# Mutating a nanobody against KhpA

The site on KhpA, a bacterial RNA-binding protein, posed a problem of mixed chemistry. Its strands placed hydrophobic side chains among glutamates, while arginines lay on a neighboring helix and on the sheet itself. A binder had to cover the greasy patches while accommodating charges of both signs.

Target sequence: MSELKDLINYVSKALVDMPDHVEVNEIVGEQTTVIELKVDKSDLGKVIGKQGRTARALRTILNAASTKLKKRSVLEIIE

Starting nanobody (VHH): EVQLVESGGGLVQPGGSLRLSCAASGFHFEYTSMSWVRQAPGKGLEWVAVIEADDDRTDYVDSVKGRFTISRDNAKKSLYLQMNSLRAEDTAVYYCARGYLTPDNIPESKNFVRGQGTLVTVSS

Here is the predicted structure of the unmutated complex.
């Protein structure tokens, strides 16, 4: 079970109005793992935040956790 | 509606340069990673380059490192690819693509959207 996938899933469900519609997909690559976050369209603003502040915070946390695990990961929010 | 419109392609001699542009609309460009992919005649899609949303970190396929530079302008919602020292094997249709693309995720990415492409032909 991926710690990074679980981390994004948990935080995202805490941010949105429709937690049951949160989907996190992890695509493992040779050098970079891409974590794709899908939320209900009505919740997109809640994971992006005003001026992107929430998305930036999520990416900062993911990057720190990835560094601890000695991995390279990126977060993509799916529209 | 998501729209990605590529421009700047053309015919160029080996060793020459081109700058590709992509105008983006219909999504939060400034908070989304962007990529270039290309398709040579009779081949599948090849990942070329990616630029991250927040800190403009970049990565490139090995065959173009040192020759191509990806960049973005969030105010203009535009993505660019500066291509220098072009070679015949760079001949392809180049596509602006939404998402952090890698060689491993092109068929599986749900964030992947691309434009119609711009043709680059490198020939004597």

All structures were computed, and every verdict on binding is a prediction drawn from a modeled interface, not a measurement. Each variant was made from, and compared with, the best design so far, called the reference. Numbering runs sequentially along each chain, without an antibody scheme. Residues belong to the nanobody, whose binding loops are CDR1 to CDR3, unless marked as the target's.

## 1. D54→T

In CDR2, D54 lay against target R56 and formed a salt bridge with target R59. Threonine left predicted binding about the same, so the starting design remained the reference. T54 only grazed target R59, suggesting that the bridge contributed little net benefit.

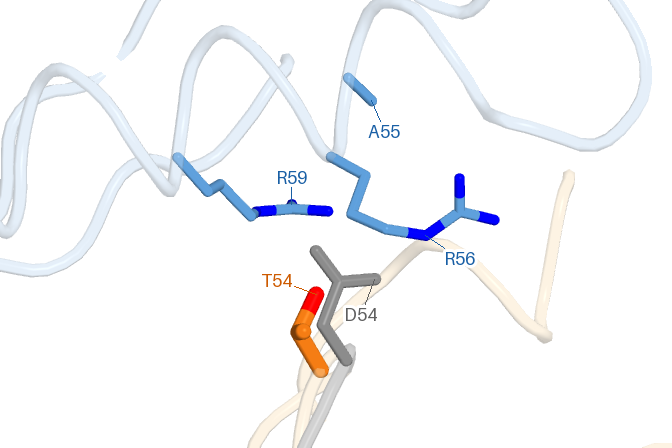
D54→T near target R56 and R59, with the old side chain gray, the new one orange and target residues blue. Only one of the repeated predictions is pictured each time, with dashes for its possible hydrogen bonds; some don't hold up in repeat predictions, and the text doesn't count them.

## 2. E52→I, D54→E, N105→T

E52 and D54 paired with target R72 and R59, respectively, while N105 in CDR3 touched target I27. The model saw no clear change, and the mutations were dropped. I52 met target V74, E54 rested on target R59, and T105 reached target I27 and V34. Added packing may have offset the lost salt bridges.

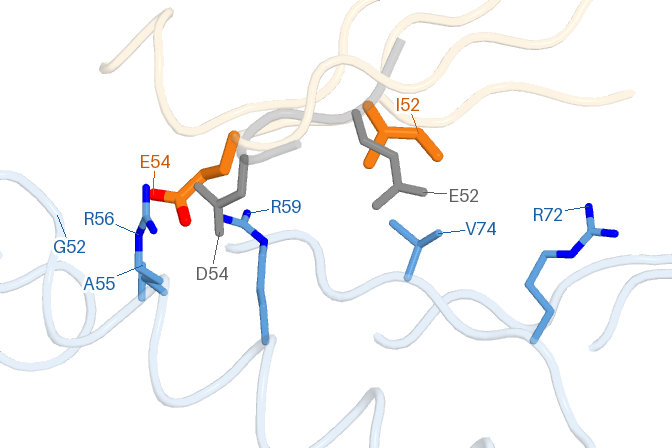
D54→E and E52→I with target R56, R59, R72 and V74.

## 3. F27→D

F27 in CDR1 only brushed target E79. Aspartate was computed to be unfavorable. D27 had no lasting contact, and H28 lost its packing and hydrogen bonds with target E79, although R98 gained a salt bridge there. The phenylalanine probably helped hold its neighbor in position.

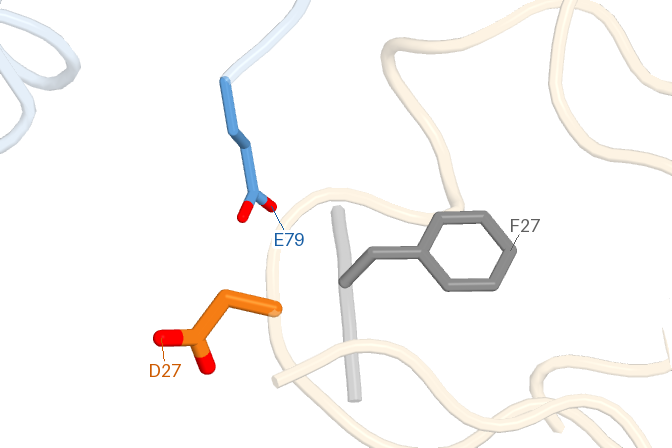
F27→D with target E79.

## 4. E108→R

E108 in CDR3 rested against target I27. With arginine, the nanobody was more likely to bind, by the model, and this variant became the reference. R108 touched the same isoleucine, so contacts alone did not explain the gain. A positive charge plausibly suited the acidic sheet better than a negative one.

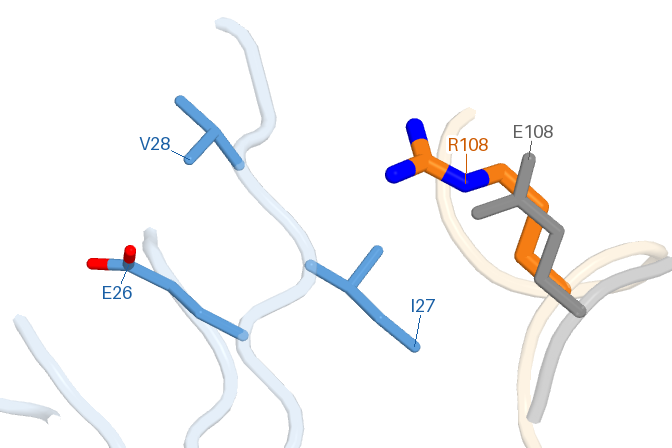
E108→R beside target E26, I27 and V28.

## 5. E52→N, D104→S, K110→P

E52 bridged to target R72, D104 contacted target G29 and E30, and K110 touched target I78 while its backbone hydrogen-bonded to target E36. The combination was computed to be strongly unfavorable. N52 and S104 made only glancing contacts, and P110 kept packing but lost the bond. Proline has no amide hydrogen to donate, a possible cause that was not isolated.

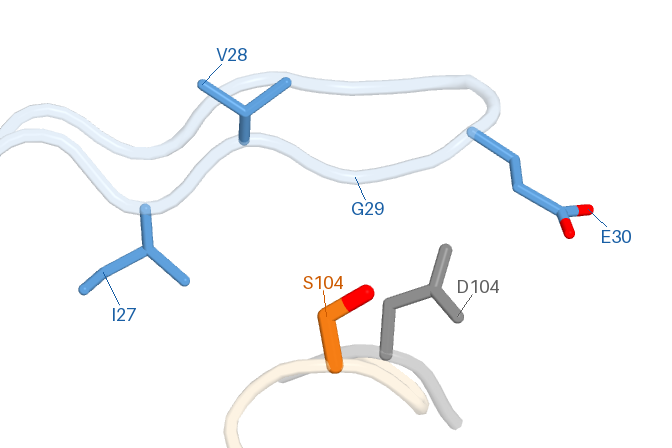
D104→S near target V28, G29 and E30.

## 6. G26→H, Y31→Q, S109→R

G26 skimmed target E79, Y31 in CDR1 covered target I48, Q51 and G52, and S109 hydrogen-bonded to target E36. The model judged this variant less likely to bind. H26 found no steady partner, and Q31 let go of target Q51 and G52. R109 formed a salt bridge with target E36, but K110 and N111 lost hydrogen bonds. Either loop could have been responsible.

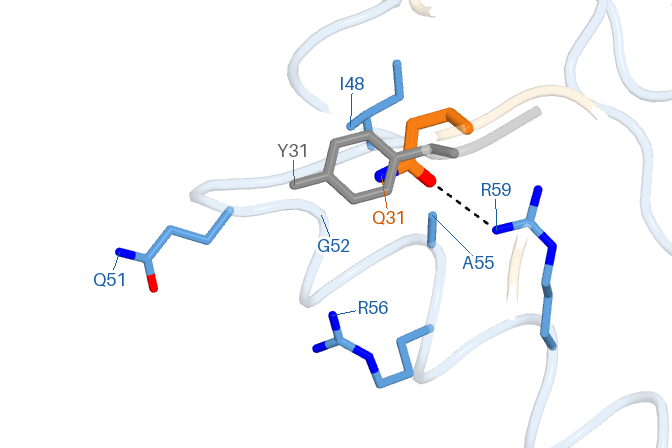
Y31→Q among target I48, Q51, G52 and R59.

## 7. R108→L

R108 lay on target I27. Replacing it with leucine was unfavorable in the computation. L108 still packed there, which supported the inference that charge mattered more here than a hydrophobic match.

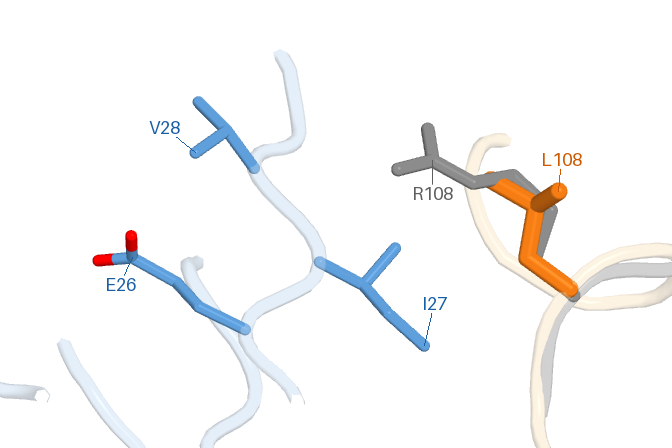
R108→L beside target E26, I27 and V28.

## 8. F27→P, D59→M, G99→P

F27 and G99 lightly touched target E79 and E76, respectively, and D59 had no regular partner. Binding became far less likely, by the model. M59 reached target Q31 and P99 met target E76 and I78, but P27 made no steady contact and H28 again lost target E79. The prolines may have distorted the loops.

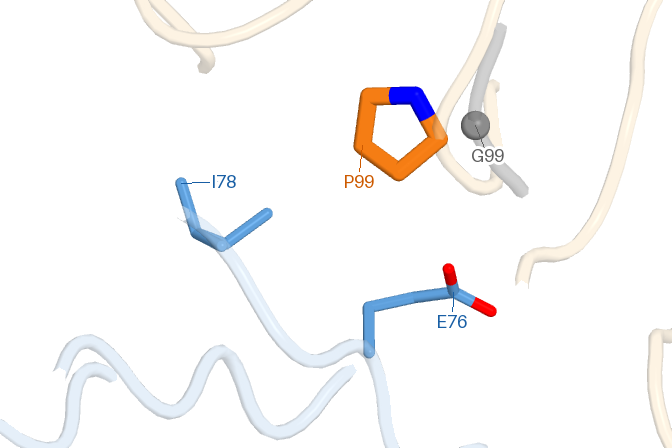
G99→P with target E76 and I78.

## 9. F27→N, E52→D, S109→R

F27 grazed target E79, E52 paired with target R72, and S109 bonded to target E36. Together, the mutations were computed to be highly unfavorable. None of the new residues made a firm contact. H28 once more released target E79, consistent with a supporting role for F27.

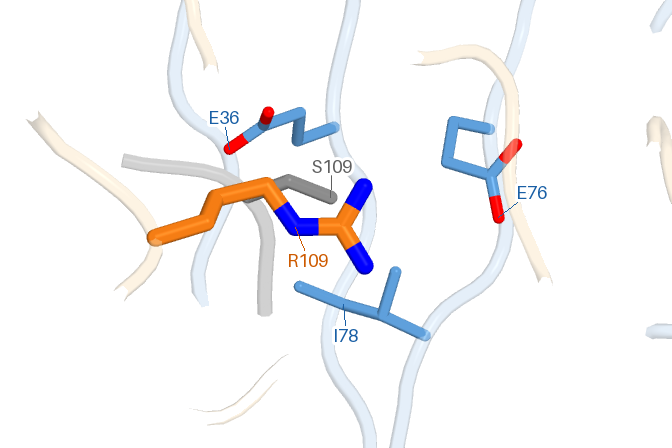
S109→R near target E36, E76 and I78, with the old binder laid onto the new pose.

## 10. D104→E, N105→T, R108→K

D104 touched target G29 and bonded to the backbone of target E30, while N105 and R108 shared target I27. The prediction hardly moved, and the reference stayed. E104 lost that bond, T105 added target V34, and K108 remained on target I27. Lysine apparently could supply the positive charge too.

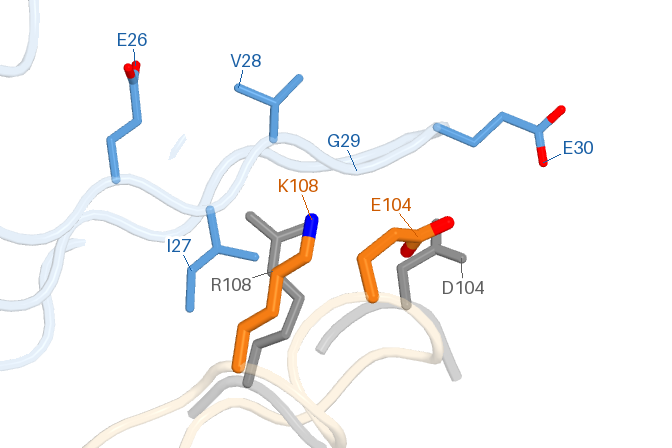
D104→E and R108→K along target E26 to E30.

## 11. E52→L, D104→S, K110→P

E52 engaged target R72, D104 met target G29 and E30, and K110 held target E36 and I78. By the model, this variant was much less likely to bind. The pose shifted: L52 lay on target V74, S104 disengaged, P110 lacked the backbone bond, and both Y31 and Y100 lost packing. The mutations shared with variant 5 were the likeliest causes, though their effects could not be separated.

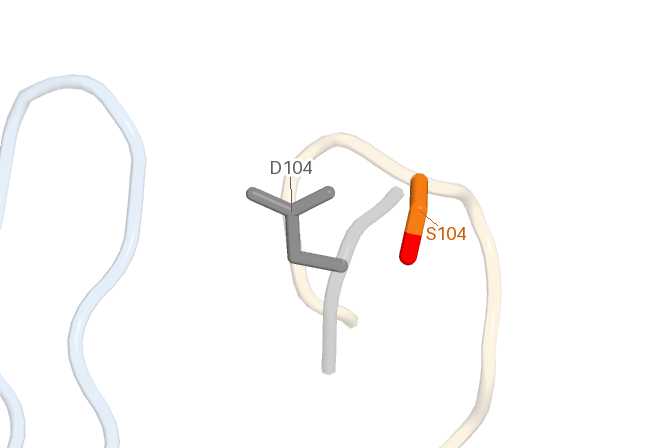
D104→S, with the old binder laid onto the new pose and no target residue near enough to draw.

## 12. Y100→W

Y100 in CDR3 sat across target T32, V34, V74 and E76. Tryptophan was computed to be very unfavorable. W100 kept those contacts and added a hydrogen bond to target E76, yet D104, N105 and R108 lost their packing on target G29 and I27. The larger ring probably displaced the rest of the loop.

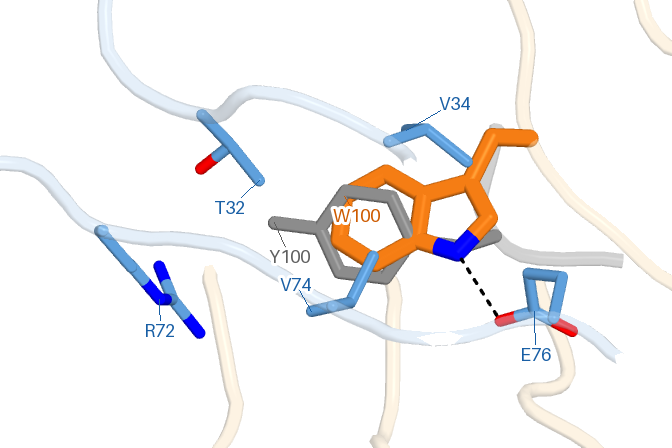
Y100→W over target T32, V34, V74 and E76.

## 13. S33→H, D54→E, D104→E

S33 in CDR1 hydrogen-bonded to target E76, D54 bridged to target R59, and D104 contacted target G29 and E30. This set was computed to be favorable and joined R108 in the new reference. H33 leaned on target R59 and bonded to the backbone of target L75. E54 packed against target R56, E104 stayed on target G29, and N111 gained a bond to the backbone of target E79. Histidine's longer reach may have helped, but no mutation was tested alone.

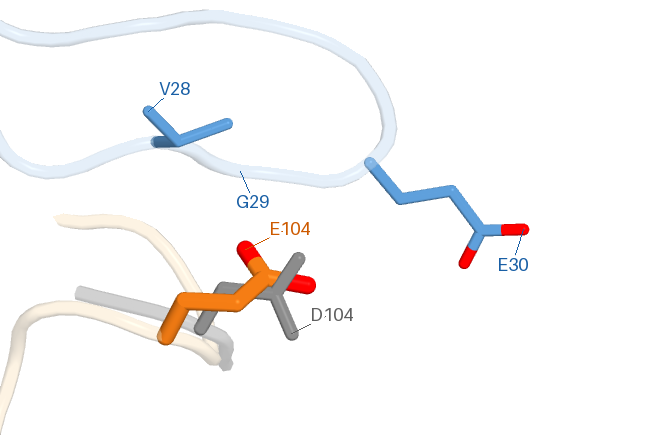
D104→E beside target V28, G29 and E30.

## 14. Y31→K, Y100→F, R108→G

Y31 covered target I48, Q51 and G52, Y100 covered target T32 and V74, and R108 touched target I27. The modeled likelihood of binding fell sharply. F100 preserved the tyrosine's contacts, whereas K31 lost target I48 and Q51 and G108 scarcely reached the surface. This pointed toward positions 31 and 108 without clearing phenylalanine.

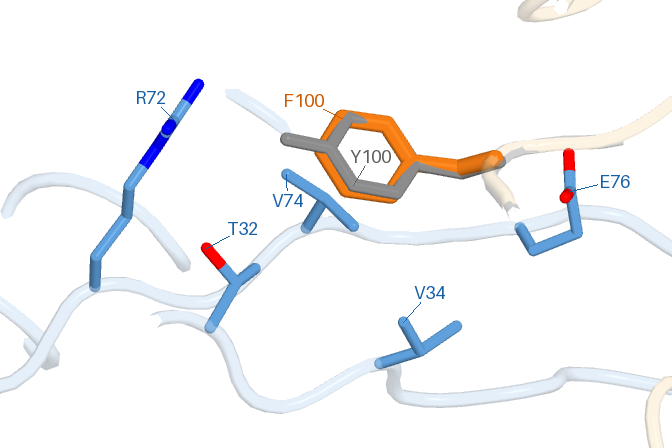
Y100→F over target T32, V74 and E76.

## 15. Y100→K

Y100 packed against target T32 and V74, its backbone bonded to target E76. Lysine made binding far less likely, by the model. K100 kept the bond and target V74 but lost target T32 and lay near target R72. Reduced packing and charge repulsion probably both contributed.

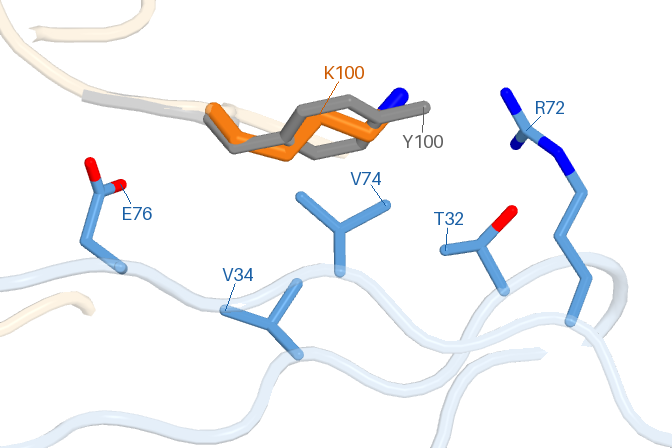
Y100→K with target T32, R72, V74 and E76.

## 16. Y100→L, R108→F, K110→M

Y100 lay on target T32 and V74, R108 on target I27, and K110 on target E36 and I78. The computed effect was strongly unfavorable. L100 missed target T32 and F108 made only faint contacts, although M110 added target K38. Losing the ring at 100 and the charge at 108 offered a plausible explanation.

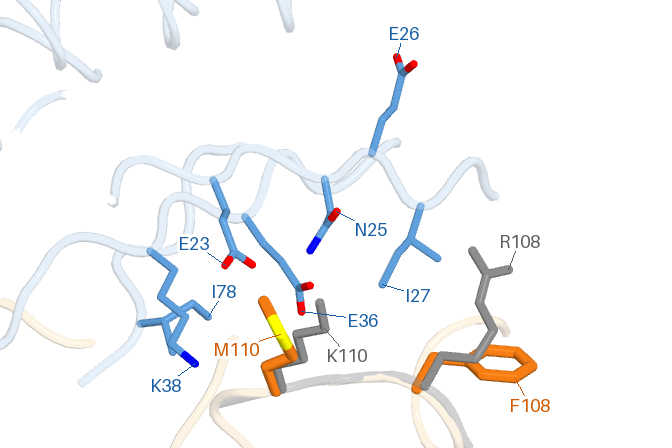
K110→M and R108→F near target I27, E36, K38 and I78.

## 17. H33→S, E104→D, N111→Y

H33 contacted target R59 and L75, E104 touched target G29, and N111 engaged target E76, I78 and E79. The model rated the variant less likely to bind. S33 and D104 recovered their earlier hydrogen bonds, while Y111 turned toward target E23, E36 and K38. Y100 and K110 lost their backbone bonds, perhaps because the combined changes reseated CDR3.

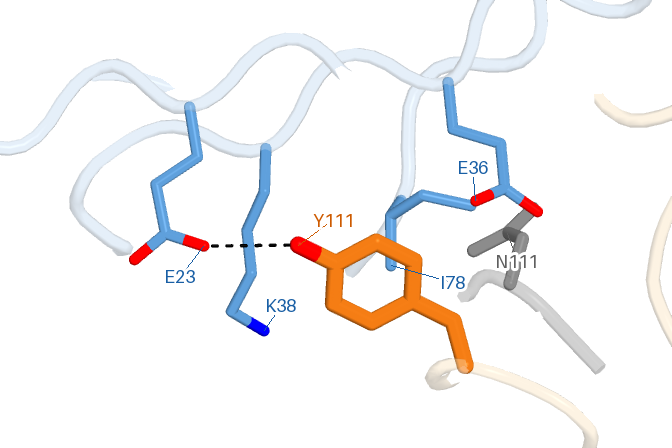
N111→Y near target E23, E36, K38 and I78, with the old binder laid onto the new pose.

## 18. E52→P, R57→E, K110→A

E52 paired with target R72, R57 sat near that same positive charge, and K110 contacted target E36 and I78. The result was computed to be roughly neutral and was not kept. P52 and E57 made little or no contact, but D56 took over the salt bridge. A110 retained the backbone bond to target E36, suggesting that the main chain mattered more than the lysine side chain.

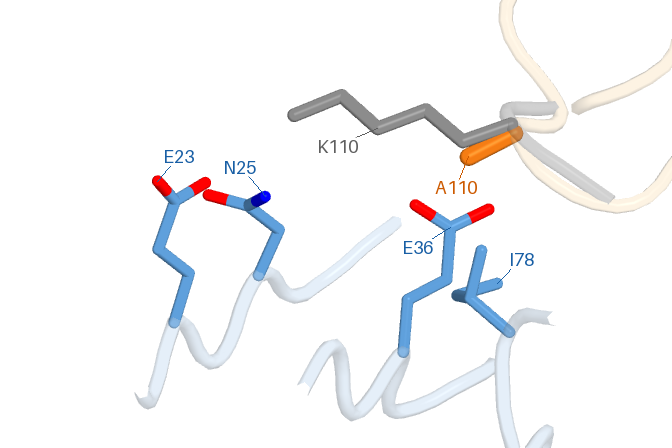
K110→A with target E36 and I78.

## 19. H33→S, N105→T, R108→Q

H33 spanned target R59 and L75, while N105 and R108 rested on target I27. These mutations were unfavorable in the model. S33 bonded to target E76 instead, T105 added target V34, and Q108 stayed on target I27. Because T105 had appeared in neutral variants, losing the histidine, the positive charge or both seemed the likelier cause.

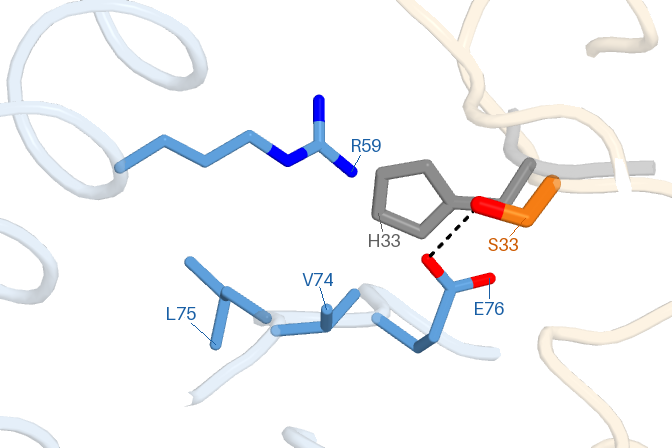
H33→S among target R59, V74, L75 and E76.

## What KhpA wants from a binder

Variant 13 was the best overall, carrying S33→H, D54→E, D104→E and E108→R. It was far more likely to bind than the start, by the model, and its interface was predicted with confidence.

Final sequence: EVQLVESGGGLVQPGGSLRLSCAASGFHFEYTHMSWVRQAPGKGLEWVAVIEAEDDRTDYVDSVKGRFTISRDNAKKSLYLQMNSLRAEDTAVYYCARGYLTPENIPRSKNFVRGQGTLVTVSS

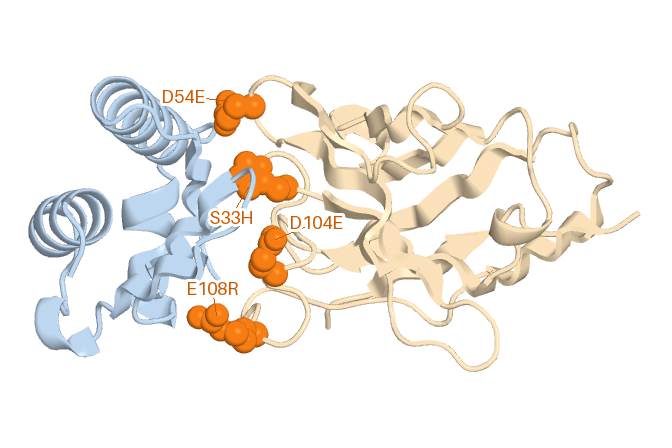
The final complex, with KhpA pale blue, the nanobody pale orange and side chains that differ from the start as orange spheres.

In CDR3, the predictions favored tyrosine at 100, lying over target T32 and V74, and a long, positive side chain at 108, beside target I27 on the acidic sheet. They also favored a residue at 110 whose backbone could bond to target E36, and keeping the compact, polar N111 by target E76 and E79.

In CDR1, the preferred arrangement had F27 apparently supporting H28 against target E79, Y31 covering target I48, Q51 and G52, and histidine at 33 reaching target R59 and L75. The evidence for positions 31, 33, 110 and 111 came only from combined mutations. CDR2 appeared more tolerant, and its individual salt bridges could be given up.

The predictions argued against replacing F27, placing tryptophan or lysine at 100, removing the positive charge at 108, or combining proline at 110 with serine at 104. New contacts often failed to improve predicted binding when neighboring residues lost theirs.